# Fitting an antibody to a STAS domain

This site on a STAS domain-containing protein from Rhodospirillales poses a problem of mixed chemistry. Aspartates lie close to arginine and lysine, while leucines and alanines offer nonpolar surface. An antibody Fv has to accommodate both kinds of charge and compensate for the water it strips from them.

Target sequence: MKYELSDAGGQRVLVLRDQLTDADRAVMETVIPQLLAGGVKTVCVDLERLDYMDSAGLGMLLTMRDRAGKAGVQIRLSKPRGDVKDLLALACFDTLFTIDP

Starting Fv: VH: EVQLLESGGGLVQPGGSLRLSCAASGFTSNEGRMSWVRQAPGKGLEWVSSIYLDSGRIYYADSVKGRFTISRDNSKNTLYLQMNSLRAEDTAVYYCARSFKVQGTPPRLKHVWGQGTTVTVSS VL: QAVLTQPASLSASPGASASLTCTLRSGFNVGNFVIYWYQQKPGSPPQYLLRYLGDSIKQQGSGVPSRFSGSKDASANAGILLISGLQSEDEADYYCMIPYGGARVFGGGTKLTVL

Structure prediction before any mutation:
């Protein structure tokens, strides 16, 4: 997993690139506190450049949502494509997250 | 109905080049994935390359990286596979395949294959 | 070692069930992957059957009879295609596949004979 973290338009944006798999658990654990720091209200996870995700990736997104909820932060997913979009739809993630096209 | 028709197969010497085409008809969406999958005589399926129609991202099997190039002409609704530096082990039937979602809860995956085109690499 | 291993052949009687296995190499956890299954009859291109991640996360291919189903055996690190009520038309080659890092990895295939 490659990522960028920035603030834009009053919200925090996490851009994910390449893949999100079981191998990324340790990196994601360091990223989640940074997403939630500084009193932000909304975090956008930009998936446009993410090419692949396994079921551990689904689990990491769920962990992120749970921790954000405890901190009063809303997680949105944005622009899933290809296999990632298909996996999110297969897992019915549209019932758990707001997913921007 | 979505239909795929491969062409451009033939006999070529090792080190030669060949360009495969896959004409697609019967669809109006730029969603999904188009792929080349090959099958050597008497052998199993081997994925070669894919292009994702919404992102434009391209992937290759390690066995063909640097020698094969997948591309698409959206105006002609045609997928291409340029094959350079061909080897005997590239001998196979090459299938064009397309996957795309149809509406539903959960969405259904539809996966359409062409009939294949035969490539023989022999001296 | 191959990423996905399938037995080369399997035989079963009409009306019985066949359980086709797709074993992942050590270092791959079957629980992490969507397992795709394809059927190929002689002289024909492959046909998509179904995909399976879990009992709540699966999808049958269009027009594929319900007697085809997917599952996983975690202790064997394997995906499973179950074909119940075997018919003579089920005689074919069967391939499993996983998407992995943008690639597609196929098993070697199992030839199912219905006798």
């Amino acid at each position: 997993m490659k990522y960028e973290l920035s603030d834009a338009g009053g919200q925090r944006v996490l851009v994910l690139r390449d893949q999100l798999t079981d191998a990324d658990r340790a990196v994601m654990e360091t990223v989640i506190p940074q997403l939630l720091a500084g009193g932000v209200k909304t975090v956008c996870v930009d998936l446009e450049r993410l090419d692949y995700m396994d079921s551990a990736g689904l689990g990491m997104l769920l962990t992120m949502r749970d921790r954000a909820g405890k901190a009063g932060v809303q997680i949105r997913l944005s622009k899933p494509r290809g296999d990632v979009k298909d996996l999110l739809a297969l897992a019915c993630f549209d019932t758990l997250f707001t997913i921007d096209p | 109905e979505v239909q795929l028709l491969e062409s451009g197969g033939g006999l070529v010497q090792p080190g030669g080049s060949l360009r495969l085409s896959c004409a697609a008809s019967g669809f109006t969406s730029n969603e999904g994935r188009m792929s080349w999958v090959r099958q050597a005589p008497g052998k199993g399926l081997e994925w070669v390359s894919s292009i994702y129609l919404d992102s434009g991202r391209i992937y290759y099997a390690d066995s063909v990286k640097g020698r094969f190039t997948i591309s698409r002409d959206n105006s002609k609704n045609t997928l291409y596979l340029q094959m350079n530096s061909l080897r005997a082990e590239d001998t196979a039937v090459y299938y064009c395949a397309r996957s795309f979602k149809v509406q539903g809860t959960p969405p259904r995956l539809k996966h359409v294959w062409g009939q294949g085109t035969t490539v023989t690499v022999s001296s | 070692q191959a990423v996905l291993t399938q037995p080369a052949s399997l035989s079963a009687s009409p009306g019985a069930s066949a359980s086709l296995t797709c074993t992942l190499r050590s270092g791959f956890n079957v629980g992490n992957f969507v397992i795709y299954w394809y059927q190929q009859k002689p002289g024909s291109p492959p046909q998509y059957l179904l995909r399976y991640l879990g009992d709540s996360i699966k999808q049958q291919g269009s027009g594929v009879p319900s007697r085809f189903s997917g599952s996983k055996d975690a202790s064997a690190n394997a995906g499973i295609l179950l074909i119940s009520g075997l018919q003579s038309e089920d005689e074919a080659d069967y391939y499993c596949m996983i998407p992995y890092g943008g690639a597609r990895v196929f098993g070697g295939g199992t030839k199912l004979t219905v006798l």

All structures and binding changes described here are a computational model's predictions, not laboratory observations. HC and LC mark the antibody's heavy and light chains, with residues numbered sequentially along each. Every candidate is compared with the parent sequence, the best design up to that point.

## Candidate 1

Q: What does adding a hydroxyl through LC F33Y, in CDR-L1, do?

A: It is predicted to be harmful, so the parent sequence stays. Both rings only graze target Y52, and the contacts do not explain the loss.

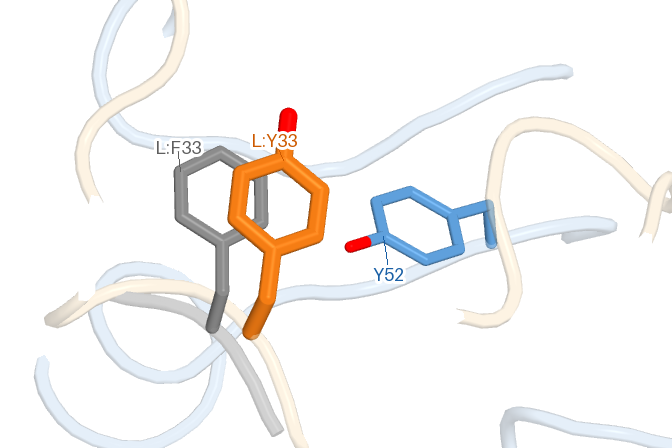
LC F33Y beside target Y52, with the old side chain gray, the new one orange and the target blue. These views use one predicted model apiece and draw its polar contacts as dashes; the discussion ignores those that don't recur across predictions.

## Candidate 2

Q: How do HC I58T (CDR-H2), HC P106G (CDR-H3) and LC Y100L (CDR-L3) fare together?

A: They are predicted to be harmless, but are not kept. HC 58 has no lasting contact either way, HC 106 loses a faint touch on target A89, and LC 100 still brushes target Y52. Nearby, HC P107 gains contact with target L90.

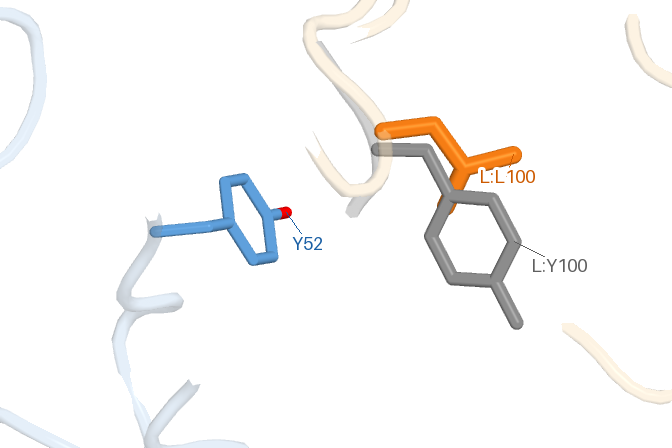
LC Y100L beside target Y52.

## Candidate 3

Q: What happens when HC Y52K puts a lysine into CDR-H2?

A: The predicted effect is strongly negative, and the mutation is dropped. Tyrosine rests against target G82 and D83 and hydrogen-bonds to the latter. Lysine might seem a natural partner for that aspartate, yet the candidate cannot be placed reliably on the target.

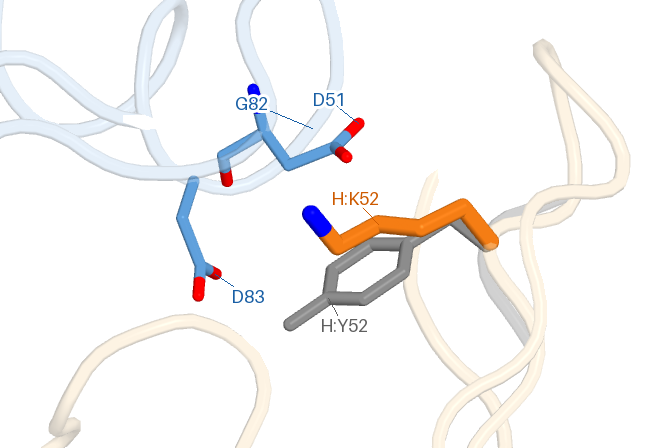
HC Y52K laid onto the parent's pose, with target D51, G82 and D83.

## Candidate 4

Q: What comes of HC D54Y and HC Y59R in CDR-H2, plus LC I57R in CDR-L2?

A: This candidate comes out far behind in the prediction and is set aside. In the parent, HC D54 meets target R81 and the G82 backbone, HC Y59 hydrogen-bonds to target D51, and LC I57 covers target L90 and A91. No dependable pose remains, and any of the mutations could be responsible.

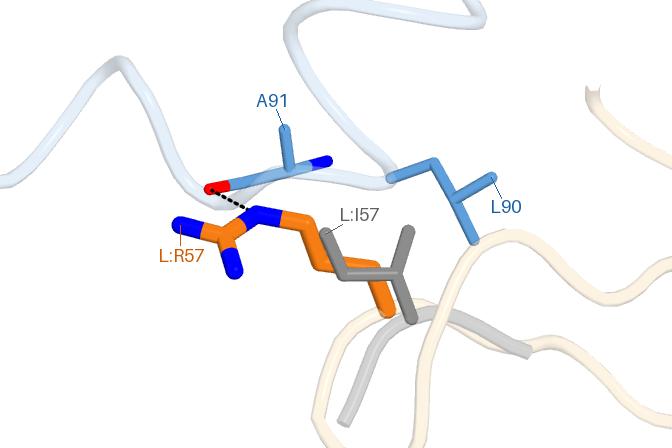
LC I57R with target L90 and A91.

## Candidate 5

Q: How does removing a CDR-H3 charge with HC K101L play out?

A: The modelled interaction gets stronger, and this becomes the parent sequence. Lysine lies against target D86 but also near the like charge of target K85. Leucine instead nestles against target K85 and A89. Less repulsion and a good nonpolar fit probably outweigh the loss of the salt bridge between LC R51 and target D86.

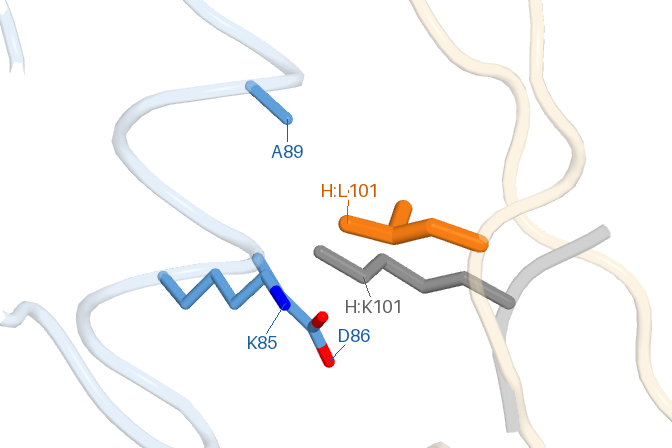
HC K101L with target K85, D86 and A89.

## Candidate 6

Q: What if CDR-H2 takes both HC D54Q and HC R57E?

A: The pair is expected to hurt badly and is discarded. HC D54 engages target R81 and G82, while HC R57 forms a salt bridge with target D51 and hydrogen-bonds to the target E48 backbone. Glutamate could repel target D51, but the new pose is uncertain and neither mutation is tested alone.

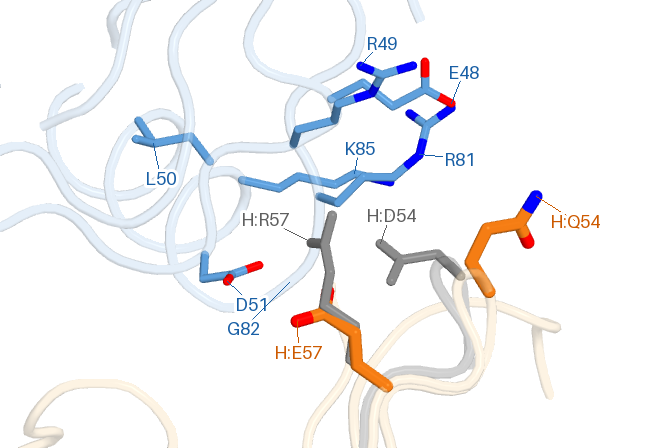
HC R57E and D54Q laid onto the parent's pose, near target E48, D51, R81 and G82.

## Candidate 7

Q: How does an aromatic ring, HC L101F, suit CDR-H3?

A: The modelled interaction gets much weaker, so leucine stays. Contact moves from target K85 and A89 to D86 and A89. Meanwhile, HC Y52 loses its packing against target D83, and HC D54 lets go of target R81 and G82. The bulkier ring seems to disturb the neighbouring loop's fit.

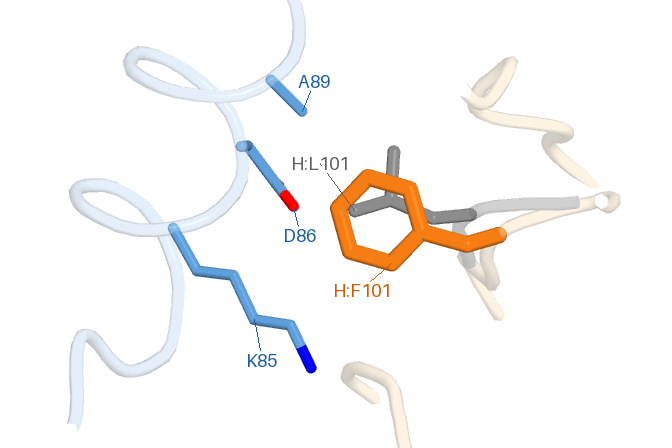
HC L101F with target K85, D86 and A89.

## Candidate 8

Q: What does a branched aliphatic residue, HC Y52I, do in CDR-H2?

A: It is predicted to be helpful and is carried forward. Isoleucine still touches target G82 but gives up target D83. HC D54 trades its hydrogen bond for salt bridges with target R81 and K85, and HC L109 reaches target D86, although HC R57 loses its packing against target D51. A compact nonpolar side chain may let its neighbours settle more favorably.

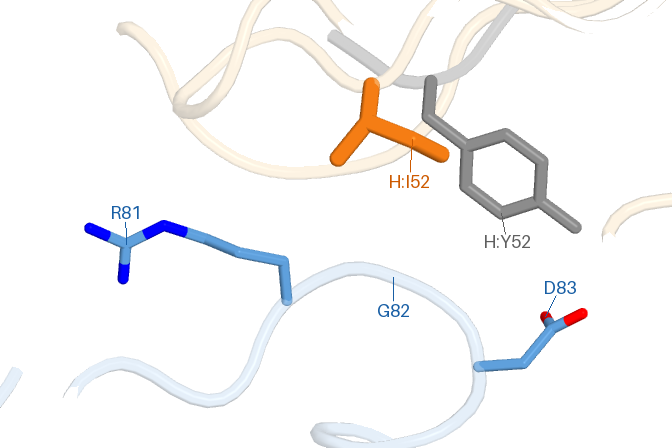
HC Y52I with target R81, G82 and D83.

## Candidate 9

Q: What follows from HC R33E (CDR-H1), HC D54W (CDR-H2) and LC G101F (CDR-L3)?

A: They are predicted to be very harmful, and none is kept. In the parent, HC R33 pairs with target D83, HC D54 pairs with target R81 and K85, and LC G101 skims target Y52. Breaking those salt bridges plausibly explains why no convincing pose emerges, though added bulk may contribute.

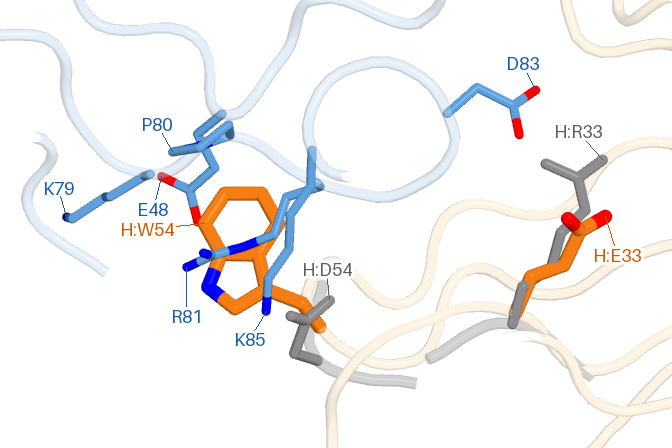
HC D54W and R33E laid onto the parent's pose, near target R81, D83 and K85.

## Candidate 10

Q: How do LC N32D in CDR-L1 and LC G102N in CDR-L3 perform?

A: Their predicted effect is sharply negative, and the parent sequence stands. LC N32 lies against target D54 and shares a backbone hydrogen bond with target S55. Aspartate hardly reaches either, perhaps because the acids repel. LC 102 remains marginal, but the pose shifts, costing HC contacts with target R81, K85 and D86.

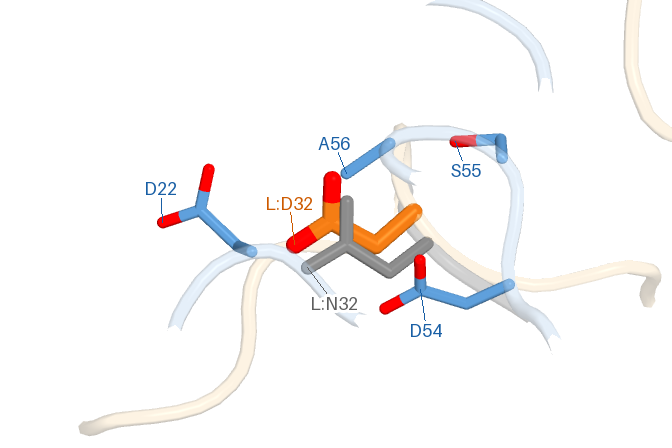
LC N32D with target D22, D54, S55 and A56.

## Candidate 11

Q: What is the effect of LC P99E in CDR-L3?

A: It falls far behind in the prediction, so proline stays. Proline sits against target D83, whereas the candidate has no trustworthy pose. Placing one carboxylate beside another is a likely cause, and losing proline's backbone restraint may add to it.

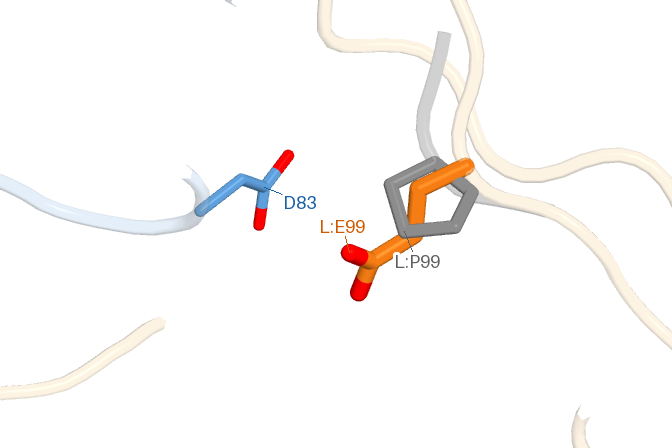
LC P99E beside target D83.

## Candidate 12

Q: What about HC S55G (CDR-H2), HC S99T (CDR-H3) and LC R51K (framework)?

A: The combination is expected to hurt and is left behind. Glycine loses most of serine's contact with target R81. HC 99 has no persistent partner in either form, and LC 51 still meets target L90. The missing serine side chain is a possible cause, though it is not isolated.

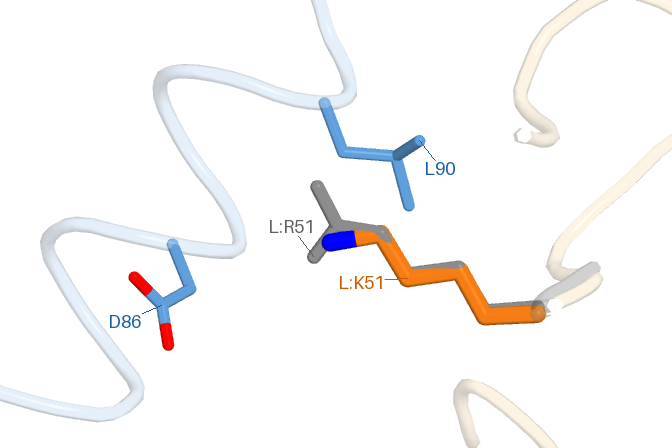
LC R51K with target D86 and L90.

## Candidate 13

Q: How does CDR-L1 respond to LC N32L with LC F33H?

A: The pair comes out ahead in the prediction and joins the parent sequence. Leucine keeps the contact with target D54 and the backbone hydrogen bond to target S55, while also reaching target D22. Histidine replaces simple packing against target Y52 with a hydrogen bond. Elsewhere, LC R51 gains a hydrogen bond to the target D86 backbone. Either mutation, or both, could supply the benefit.

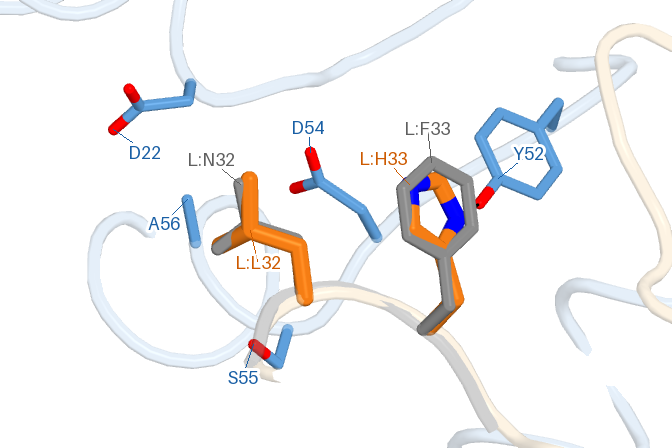
LC N32L and F33H with target D22, Y52, D54 and S55.

## Candidate 14

Q: What does one more carbon, LC V34I, do in CDR-L1?

A: The predicted effect is neutral, and valine is retained. Both residues lean on target L90. LC R51 loses its hydrogen bond to the target D86 backbone, with no evident net cost.

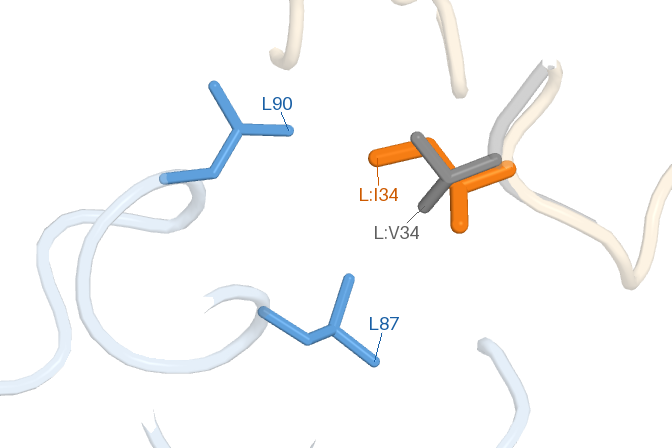
LC V34I with target L87 and L90.

## Candidate 15

Q: How does exchanging basic residues, LC K58R, work out in CDR-L2?

A: It comes out level in the prediction, leaving the parent sequence unchanged. Either side chain only skirts target L90, suggesting that this position contributes little.

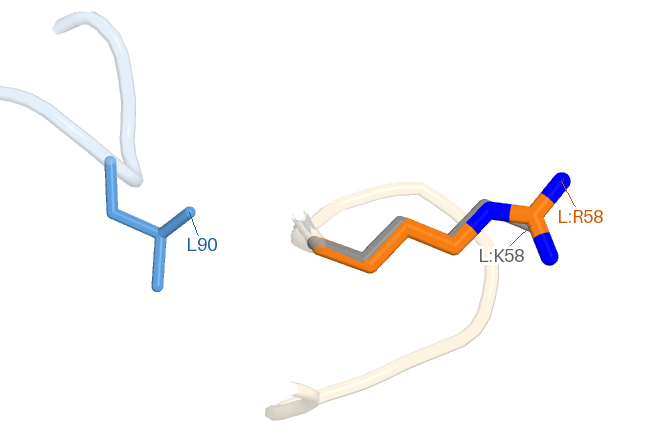
LC K58R beside target L90.

## Candidate 16

Q: What results from HC I52L (CDR-H2), LC G54S (CDR-L2) and LC R104K (CDR-L3)?

A: The predicted effect is positive, and all three are carried forward. Leucine extends the contact at target G82 to include target R81. LC 54 forms no stable contact before or after, and lysine preserves the salt bridge with target D83. Leucine's reach is the most visible change, but the credit belongs to the set.

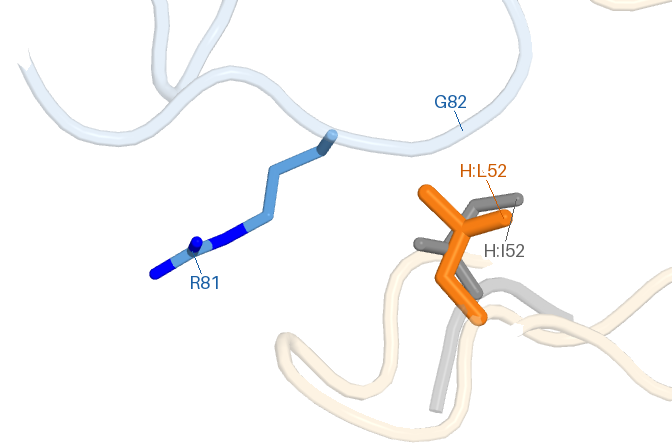
HC I52L with target R81 and G82.

## Candidate 17

Q: What happens when LC I57V shortens a CDR-L2 side chain?

A: The mutation is predicted to be harmless, though it is not adopted. Valine covers target L90 and A91 as isoleucine does, so the extra carbon appears dispensable.

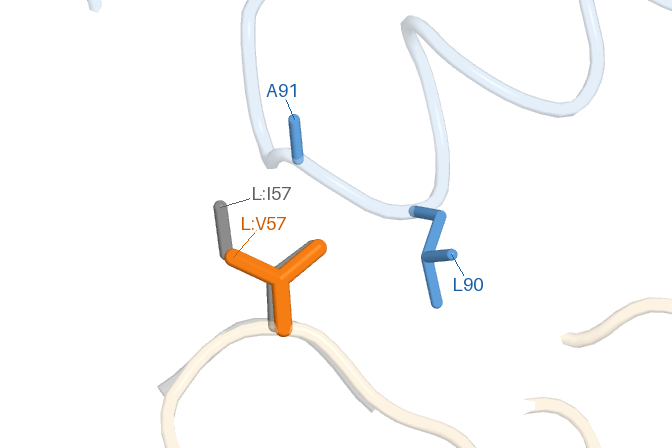
LC I57V with target L90 and A91.

## Candidate 18

Q: Where do HC S55T (CDR-H2), LC H33Y (CDR-L1) and LC G102R (CDR-L3) lead?

A: The modelled interaction is about as strong as before, and the parent sequence stays. Threonine maintains contact with target R81, while tyrosine loses histidine's hydrogen bond to target Y52. Arginine turns a marginal position into a salt-bridge partner for target D18 and D51, but HC R57 loses its own bridge to target D51. Gains and losses appear to cancel.

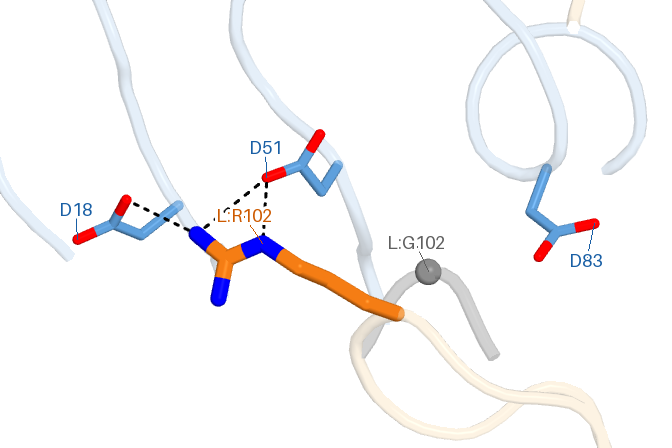
LC G102R with target D18, D51 and D83.

## What this target wants

The best design is candidate 16, which comes out far ahead of the start in the prediction and has a confidently modelled interface. Relative to the start, it carries HC Y52L and K101L, and LC N32L, F33H, G54S and R104K.

Final Fv: VH: EVQLLESGGGLVQPGGSLRLSCAASGFTSNEGRMSWVRQAPGKGLEWVSSILLDSGRIYYADSVKGRFTISRDNSKNTLYLQMNSLRAEDTAVYYCARSFLVQGTPPRLKHVWGQGTTVTVSS VL: QAVLTQPASLSASPGASASLTCTLRSGFNVGLHVIYWYQQKPGSPPQYLLRYLSDSIKQQGSGVPSRFSGSKDASANAGILLISGLQSEDEADYYCMIPYGGAKVFGGGTKLTVL

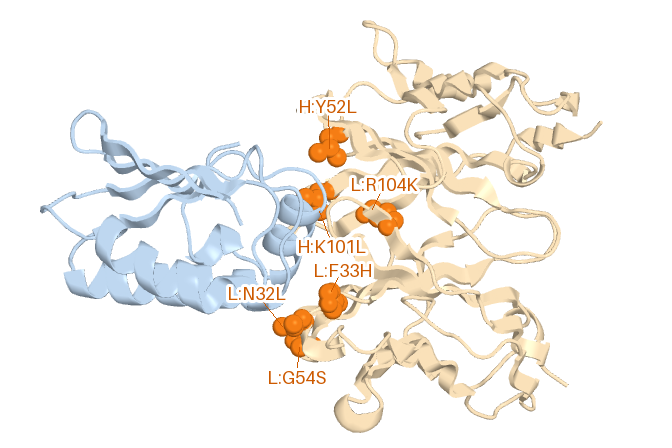
The final complex, with the target pale blue, the binder pale orange and side chains that differ from the start as orange spheres.

The predictions favor medium-sized aliphatic side chains at key positions, even among charged neighbours. The clearest cases are leucine at HC 101, against target K85 and A89, and isoleucine at HC 52, against target G82, where leucine also succeeds as part of a set. LC L32 and H33 are favored as a pair, and either valine or isoleucine suits LC 34 and 57, over target L90.

Around these, the predictions favor keeping complementary polar partners: HC R33 and LC K104 for target D83, HC R57 and Y59 for target D51, HC D54 and S55 for target R81, and HC E31 for target K85.

They disfavor lysine at HC 52, lysine or phenylalanine at HC 101, glutamate at LC 99, and tyrosine in place of phenylalanine at LC 33. Replacing HC D54, or putting an acid at HC 33, HC 57 or LC 32, next to the target's aspartates, also looks risky, although that evidence comes only from combined mutations.